# Shaping a minibinder against a Leptonema carbonic anhydrase domain

Our target was an alpha-carbonic anhydrase domain-containing protein from Leptonema illini, possibly a single domain of it. The site was a face of beta strands bordered by loops, and the binder was a helical protein of 64 residues.

Target sequence: MSIWRFSFVIFLVPLTYFAGGCSSGIATHRAFSDSKWESAASCDPVDISDTIISKRKDPVFDFGRVQYRRSGAAGGPIYEFSEGASLEYEGKRYSVRLLRMIAPSEHRVLGMPFLMELQIFAVSDDSAALALSIFVRKGKGRPALRSMIENGSGELTLSDLKPSYGGHYYYTGALPVPPCYSVPYIVMKSAIEASPEDIDEYLSRWPYAERSTGKSDRIEETE

Starting binder: MSKLMDYLLEKYEEIKDLPIEEFKKKLDELVEFLEKKSGKKPTQEEKIKIDDILFLQMLKRAMQ

Here is the predicted structure of the unmutated complex.
Amino acid sequence: MSIWRFSFVIFLVPLTYFAGGCSSGIATHRAFSDSKWESAASCDPVDISDTIISKRKDPVFDFGRVQYRRSGAAGGPIYEFSEGASLEYEGKRYSVRLLRMIAPSEHRVLGMPFLMELQIFAVSDDSAALALSIFVRKGKGRPALRSMIENGSGELTLSDLKPSYGGHYYYTGALPVPPCYSVPYIVMKSAIEASPEDIDEYLSRWPYAERSTGKSDRIEETE
Amino acid sequence: MSKLMDYLLEKYEEIKDLPIEEFKKKLDELVEFLEKKSGKKPTQEEKIKIDDILFLQMLKRAMQ
């Protein structure tokens, strides 16, 4: 729980926040907090460097057939999925709900971004969220990715987006809007490939939307 | 960018409980309103922030 957003709300915006002596920063903090959510110190995606060895097991993917629908997003597409895909991580099952496509990647590894990143968000039965990032690099074509880029809706087998090899980074990340709600983030070490043509098609529709990166000192890395 | 984002975050509390399709429509209307008032289209940075707001709402709804 990032309760210390109390101090942020009160201290970081004292001049602009004072708003004629309206409620203390407590009301602002309480209005945006949910008992299920903790706030991170920053909403920024992270540069993955200086990792700690981890014994965590990889997620187990049960990525089946889904229908997808693109939402009207201005800087990059957001997709909703029908039922049909889940993953298991550390004894809990998460149903895949959303995917964001992002170019260049928001996460960086040793300061370097990938051409694209897929961010999958899944939700457990007890309403906990989990983020899963999969990097995309240039290589062979990938039918599911092409389909989603070219079409606003359709059907695909989500397993087409799975990395070929295991290994992942793990850290407590943040959702990108204040108050930066914390979310467990799995970042797969193995990228998937997409054709240069499909990546170019993506960029013709959604130009680069680079964002700043932050740091985390608690990034775990599996073998 | 900060003026657009400050306004949208302020309005978020008014629209956050709408059904997602109404939320999307309202968000689009707010962006259009600001475009007309300012005479400028959103920058790429502003576009990603608008998407972030939409995404947060979609995720929160997916969780409940």

At the outset, the binder's third helix lay across the target's hydrophobic I78, L98, F121 and L175, with R100 and R211 nearby. All structures and binding effects here were computed, and none was measured. A script chose the substitutions, and each design was built on, and compared with, the best design so far.

## The hydrophobic patch and its rim

We began with F to L at position 55 and L to E at position 59. The phenylalanine had rested on the target's I78, L98, R100, F121 and P176, and the leucine on L98, F121 and L175. The predicted effect was negative. Both positions lost the target's L98, and E59 sat against its F121 and L175. A charge in such oily surroundings was probably costly, though the substitutions were not separated.

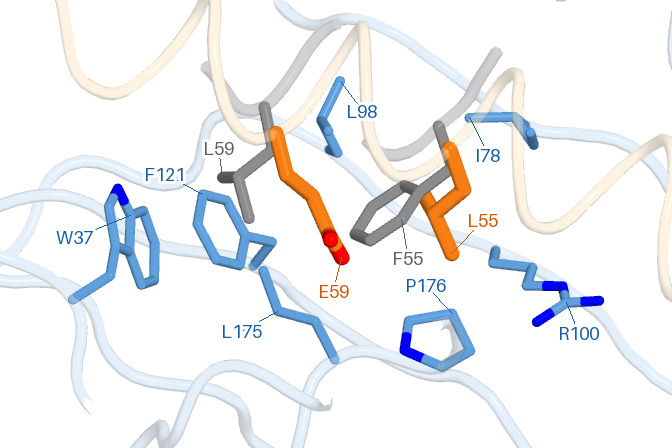
F to L at 55 and L to E at 59 near the target's L98, F121 and L175, with old side chains gray, new ones orange and target residues blue. Throughout, dashed lines are the polar contacts of just the one model drawn; some don't hold up in repeat predictions, and the text doesn't count them.

Next came I to L at position 20, a second-helix residue with no stable target contact. This was predicted to be advantageous, and it became the best design so far. L20 only grazed the target's E80, while the binder shifted and its M63 reached the target's F32. The gain may have come indirectly, through how the helices settled.

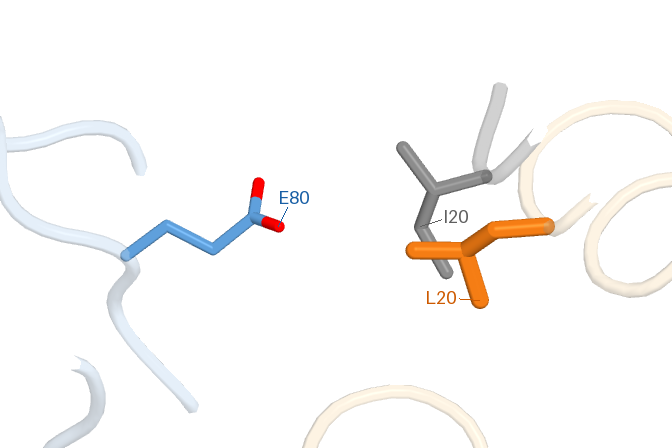
I to L at 20, with the target's E80.

Then we combined D to V at position 51, F to L at position 55 and L to Y at position 56. The aspartate had hydrogen-bonded to the target's backbone at A74, G75 and G76, the phenylalanine had covered the hydrophobic patch, and the leucine had touched the target's V177. This design was expected to be a weaker binder. Y56 added the target's L175 and Y181, but V51 could not make those hydrogen bonds and L55 covered less surface. No single substitution could be blamed.

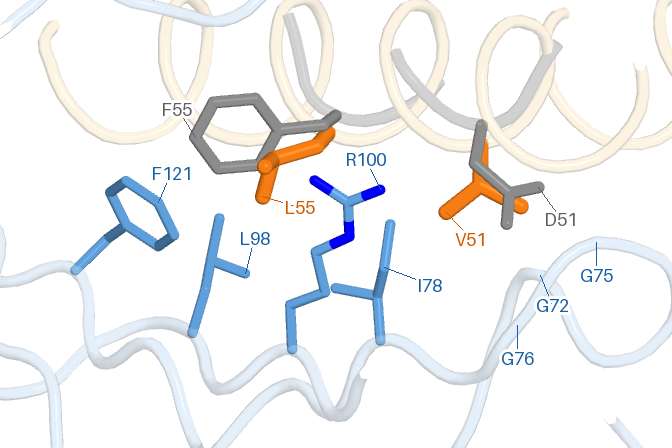
D to V at 51 and F to L at 55, with the target's G75, G76, I78 and F121.

Another design paired K to E at position 24 with L to Y at position 56. The lysine had hydrogen-bonded to the target's S71, close to the like charge of R69, and the leucine had leaned on V177. The pair was predicted to be tolerated, without benefit, and was not kept. Y56 again spread onto the target's L175 and Y181, while E24 gave up the hydrogen bond, so gains and losses may have cancelled.

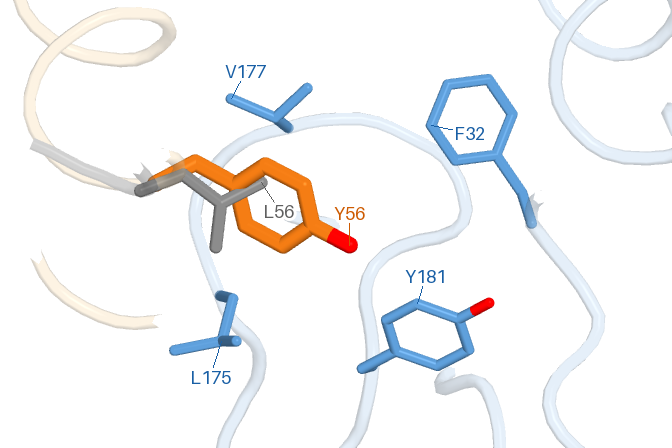
L to Y at 56, with the target's L175, V177 and Y181.

## The first helix and the arginine pair

In the binder's first helix we tried Y to W at position 7 and E to Y at position 14. The tyrosine had just brushed the target's F6, and the glutamate had no lasting contact. The predicted effect was neutral, so neither was retained. Neither new ring found a steady partner on the target.

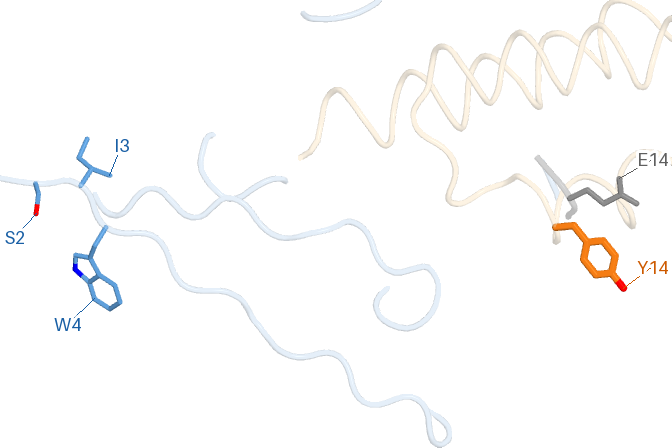
E to Y at 14, with the target's S2, I3 and W4.

E to Y at position 14 returned with L to A at position 9, both starting without stable target contacts. This was predicted to be severely damaging. The new residues made no steady contact either, but the binder shifted and its L59 lost the target's F121. Since Y14 had seemed harmless before, suspicion fell on the alanine, which may have left the binder's helices poorly supported.

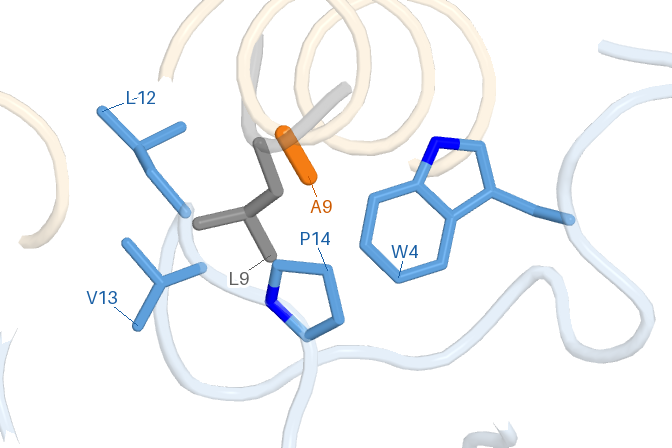
L to A at 9, with the target's W4, L12, V13 and P14.

We then made L to I at position 9 alone, replacing that same unengaged leucine. It was predicted to destabilize the complex. I9 reached the target's F11, yet the binder's L59 again left F121. Leucine's particular shape seemed to matter, perhaps because isoleucine branches close to the backbone and suits a helix less well.

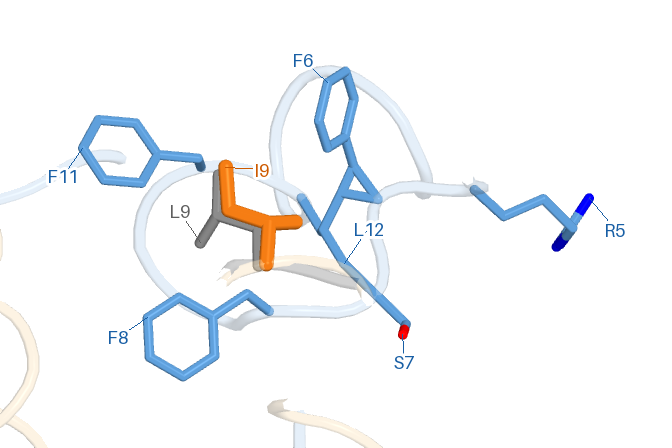
L to I at 9, with the target's F8, F11 and L12.

L to I at position 9 was next joined by D to E at position 52, where the aspartate had formed salt bridges with the target's R100 and R211 and touched P176. The predicted effect was strongly negative. I9 now met the target's T28, and E52 lay on V177 with the salt bridges gone. As this fared worse than isoleucine alone, the arginines apparently needed aspartate's shorter reach as well as its charge.

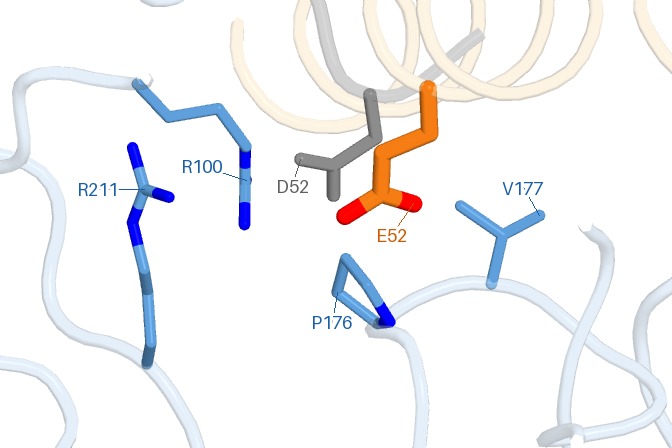
D to E at 52, with the target's R100, V177 and R211.

A further design combined L to I at position 9, D to V at position 51 and L to Y at position 56. The binder's L9 had no steady partner, D51 held the target's glycine-rich loop, and L56 touched its V177. A weaker binder was expected. I9 and Y56 both met the target's F32, Y56 hydrogen-bonding to its backbone, and V51 settled on A73, G75 and I78. These contacts evidently did not offset the costs, which probably included the isoleucine.

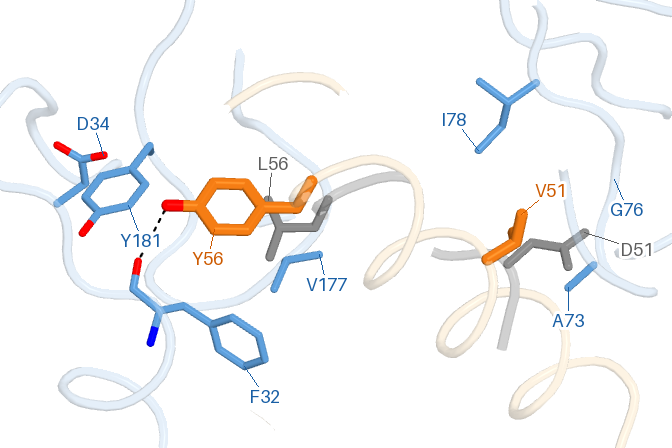
D to V at 51 and L to Y at 56, with the target's F32, A73, I78 and Y181.

## Along the third helix and its neighbors

Now we tried I to Q at position 53, L to I at position 56 and A to Y at position 62. The binder's I53 had skimmed the target's V177, L56 had rested on it, and A62 had touched R97 with a backbone hydrogen bond. The combination was predicted to be damaging. Q53 remained peripheral, I56 made broader contact, and Y62 hydrogen-bonded to the target's E80. However, the binder's L59 lost F121 and its M63 lost a backbone hydrogen bond to S127, suggesting a less well seated helix.

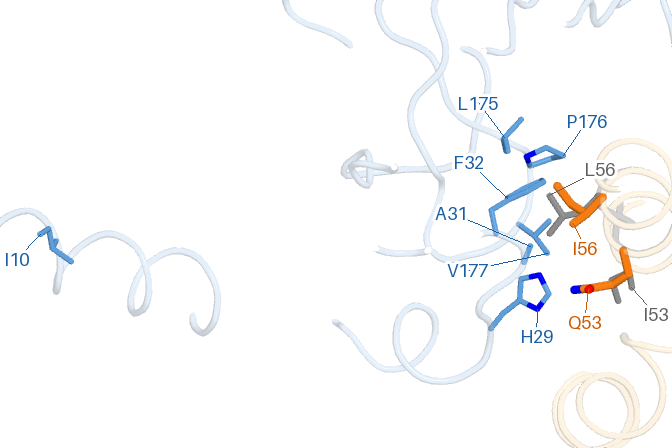
L to I at 56 and I to Q at 53, with the target's F32, L175, P176 and V177.

Then came L to H at position 9, Y to W at position 12 and I to R at position 53. Of the old residues, only the isoleucine had even grazed the target, at V177. These were predicted to destabilize the complex greatly. None gained a firm contact, and the binder's L59 slipped off the target's F121. Disturbed packing within the binder was a plausible cause, consistent with the other replacements of L9.

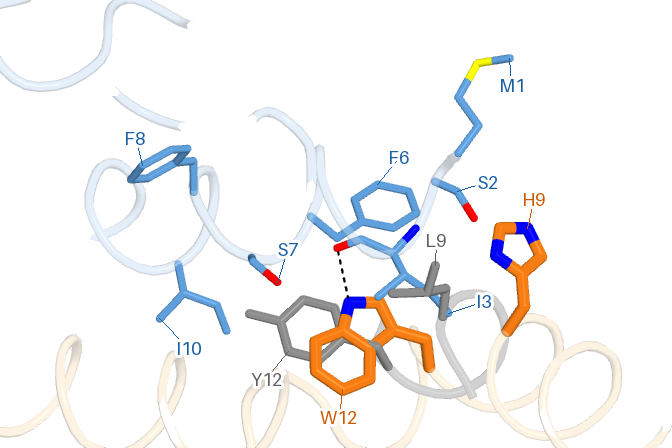
L to H at 9 and Y to W at 12, with the target's F6, F8 and I10.

We paired F to L at position 55, on the hydrophobic patch, with Q to Y at position 57, which had no steady target contact. The predicted effect was positive, and both entered the best design so far. L55 kept the target's I78, F121 and P176, while Y57 stayed unengaged. The binder shifted, bringing its M5 onto the target's P178, L9 onto V177 and I48 onto I102. That broader seating may explain the gain, though neither substitution was isolated.

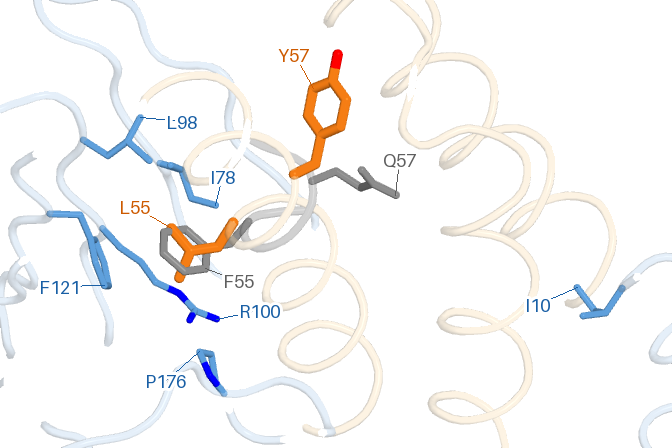
F to L at 55 and Q to Y at 57, with the target's I78, F121 and P176.

L to F at position 4 replaced a residue that had no regular contact with the target. It was predicted to be tolerated but no better, and was dropped. The phenylalanine also stayed out of the interface.

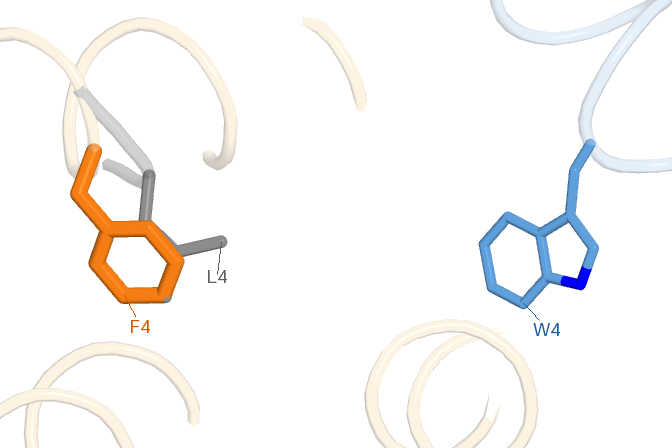
L to F at 4, with the target's W4.

F to Y at position 33 changed another unengaged residue, in the second helix. Predicted binding was essentially unchanged, so phenylalanine stayed. The added hydroxyl found no steady target partner.

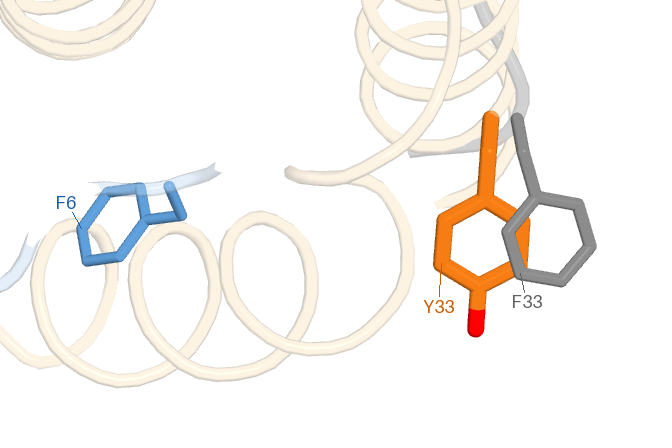
F to Y at 33, with the target's F6.

Next were L to K at position 4, K to Q at position 16 and L to F at position 55. Only L55 had engaged the target, at I78, F121 and P176. The predicted effect was negative. K4 made no stable contact, Q16 brushed the target's F8, and F55 regained L98 and R100 but lost I78. The recently gained contacts of the binder's M5, L9 and I48 vanished, hinting that the smaller leucine permitted that seating, although the other substitutions could have contributed.

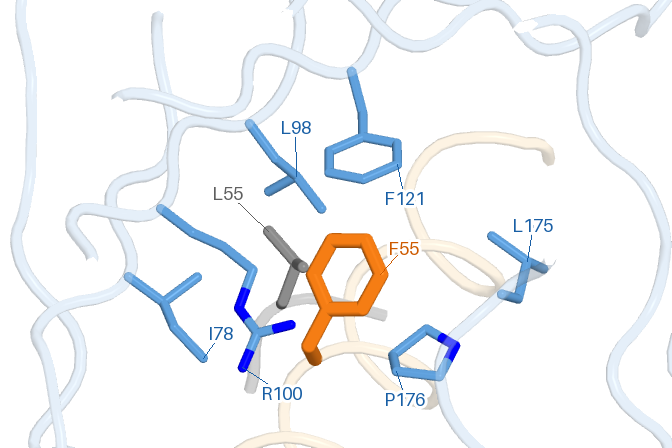
L to F at 55, with the target's I78, L98, R100 and F121.

## The central leucines and the glycine-rich loop

L to G at position 59 changed a residue nestled among the target's L98, F121, A129 and L175. A much weaker binder was expected. Glycine kept only a glancing contact with L98, probably leaving a cavity and loosening the helix. As with glutamate earlier, the position lost its hydrophobic filling.

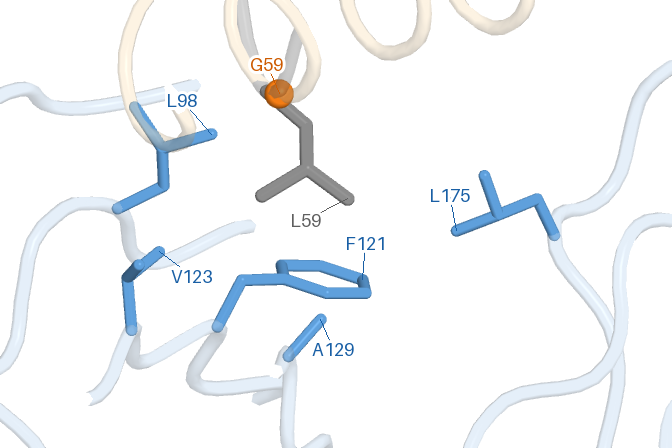
L to G at 59, with the target's L98, F121, A129 and L175.

We then tried K to R at position 24 and L to E at position 55. The lysine had by now only skimmed the target's S71, while the leucine lay on I78, F121 and P176. This was predicted to be severely damaging. No reliable binding arrangement emerged, so the new contacts could not be read. A charge on the hydrophobic patch was the likelier culprit, but that remained an inference.

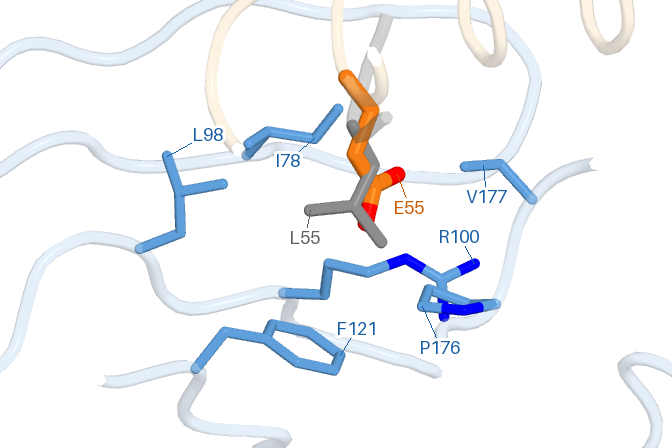
L to E at 55, with the target's I78, F121 and P176.

Another design brought together K to E at position 24, K to E at position 49 and D to V at position 51. The binder's K24 had grazed the target's S71, K49 had sat near the like-charged R211, and D51 had hydrogen-bonded to the glycine-rich loop. These were predicted to stabilize the complex, and all were kept. E24 hydrogen-bonded to the target's G72 backbone, E49 lightly touched R211, and V51 lay against A73, G75, G76 and I78. Relieving charge repulsion may have helped. Valine had also appeared in weaker predicted binders, so it could not be credited alone.

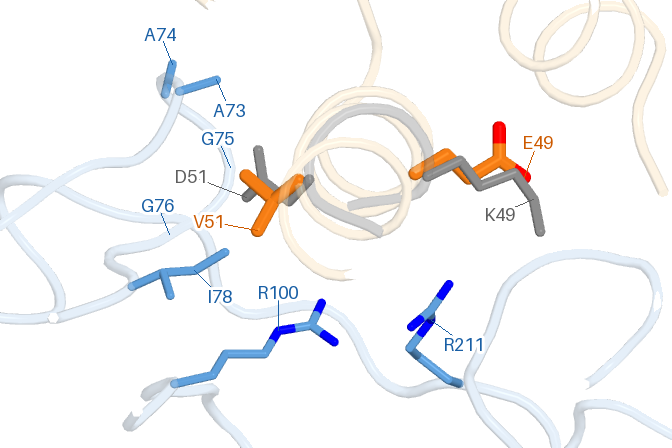
D to V at 51 and K to E at 49, with the target's A73, G75, G76, I78 and R211.

## What the target wanted

That design was the overall best, expected to be a much stronger binder than the start, with a confidently modelled interface. It carried L20, E24, E49, V51, L55 and Y57.

Final binder: MSKLMDYLLEKYEEIKDLPLEEFEKKLDELVEFLEKKSGKKPTQEEKIEIVDILLLYMLKRAMQ

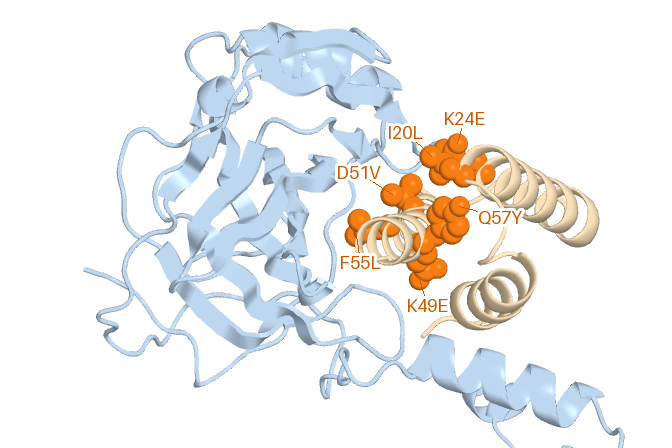
The final complex, with the target pale blue, the binder pale orange and the changed side chains as orange spheres.

The predictions favored a third helix with hydrophobic side chains at positions 55 and 59, leucine at both in the best design, covering the target's I78, F121 and L175. The binder's M58 and M63 extended that surface toward the target's L98 and W37. Beside it, they favored aspartate at binder position 52 for the target's R100 and R211, and leucine at position 9, which ended up against V177 and P178. Glutamates at binder positions 24 and 49 and valine at 51 were favored as a group, and leucine at 20 on its own.

They argued against charge at binder positions 55 or 59, glycine at 59, a longer acid at 52 and any tested replacement of L9. Extra contacts at the rim offered no predicted advantage when the central helix lost its hold on the hydrophobic patch.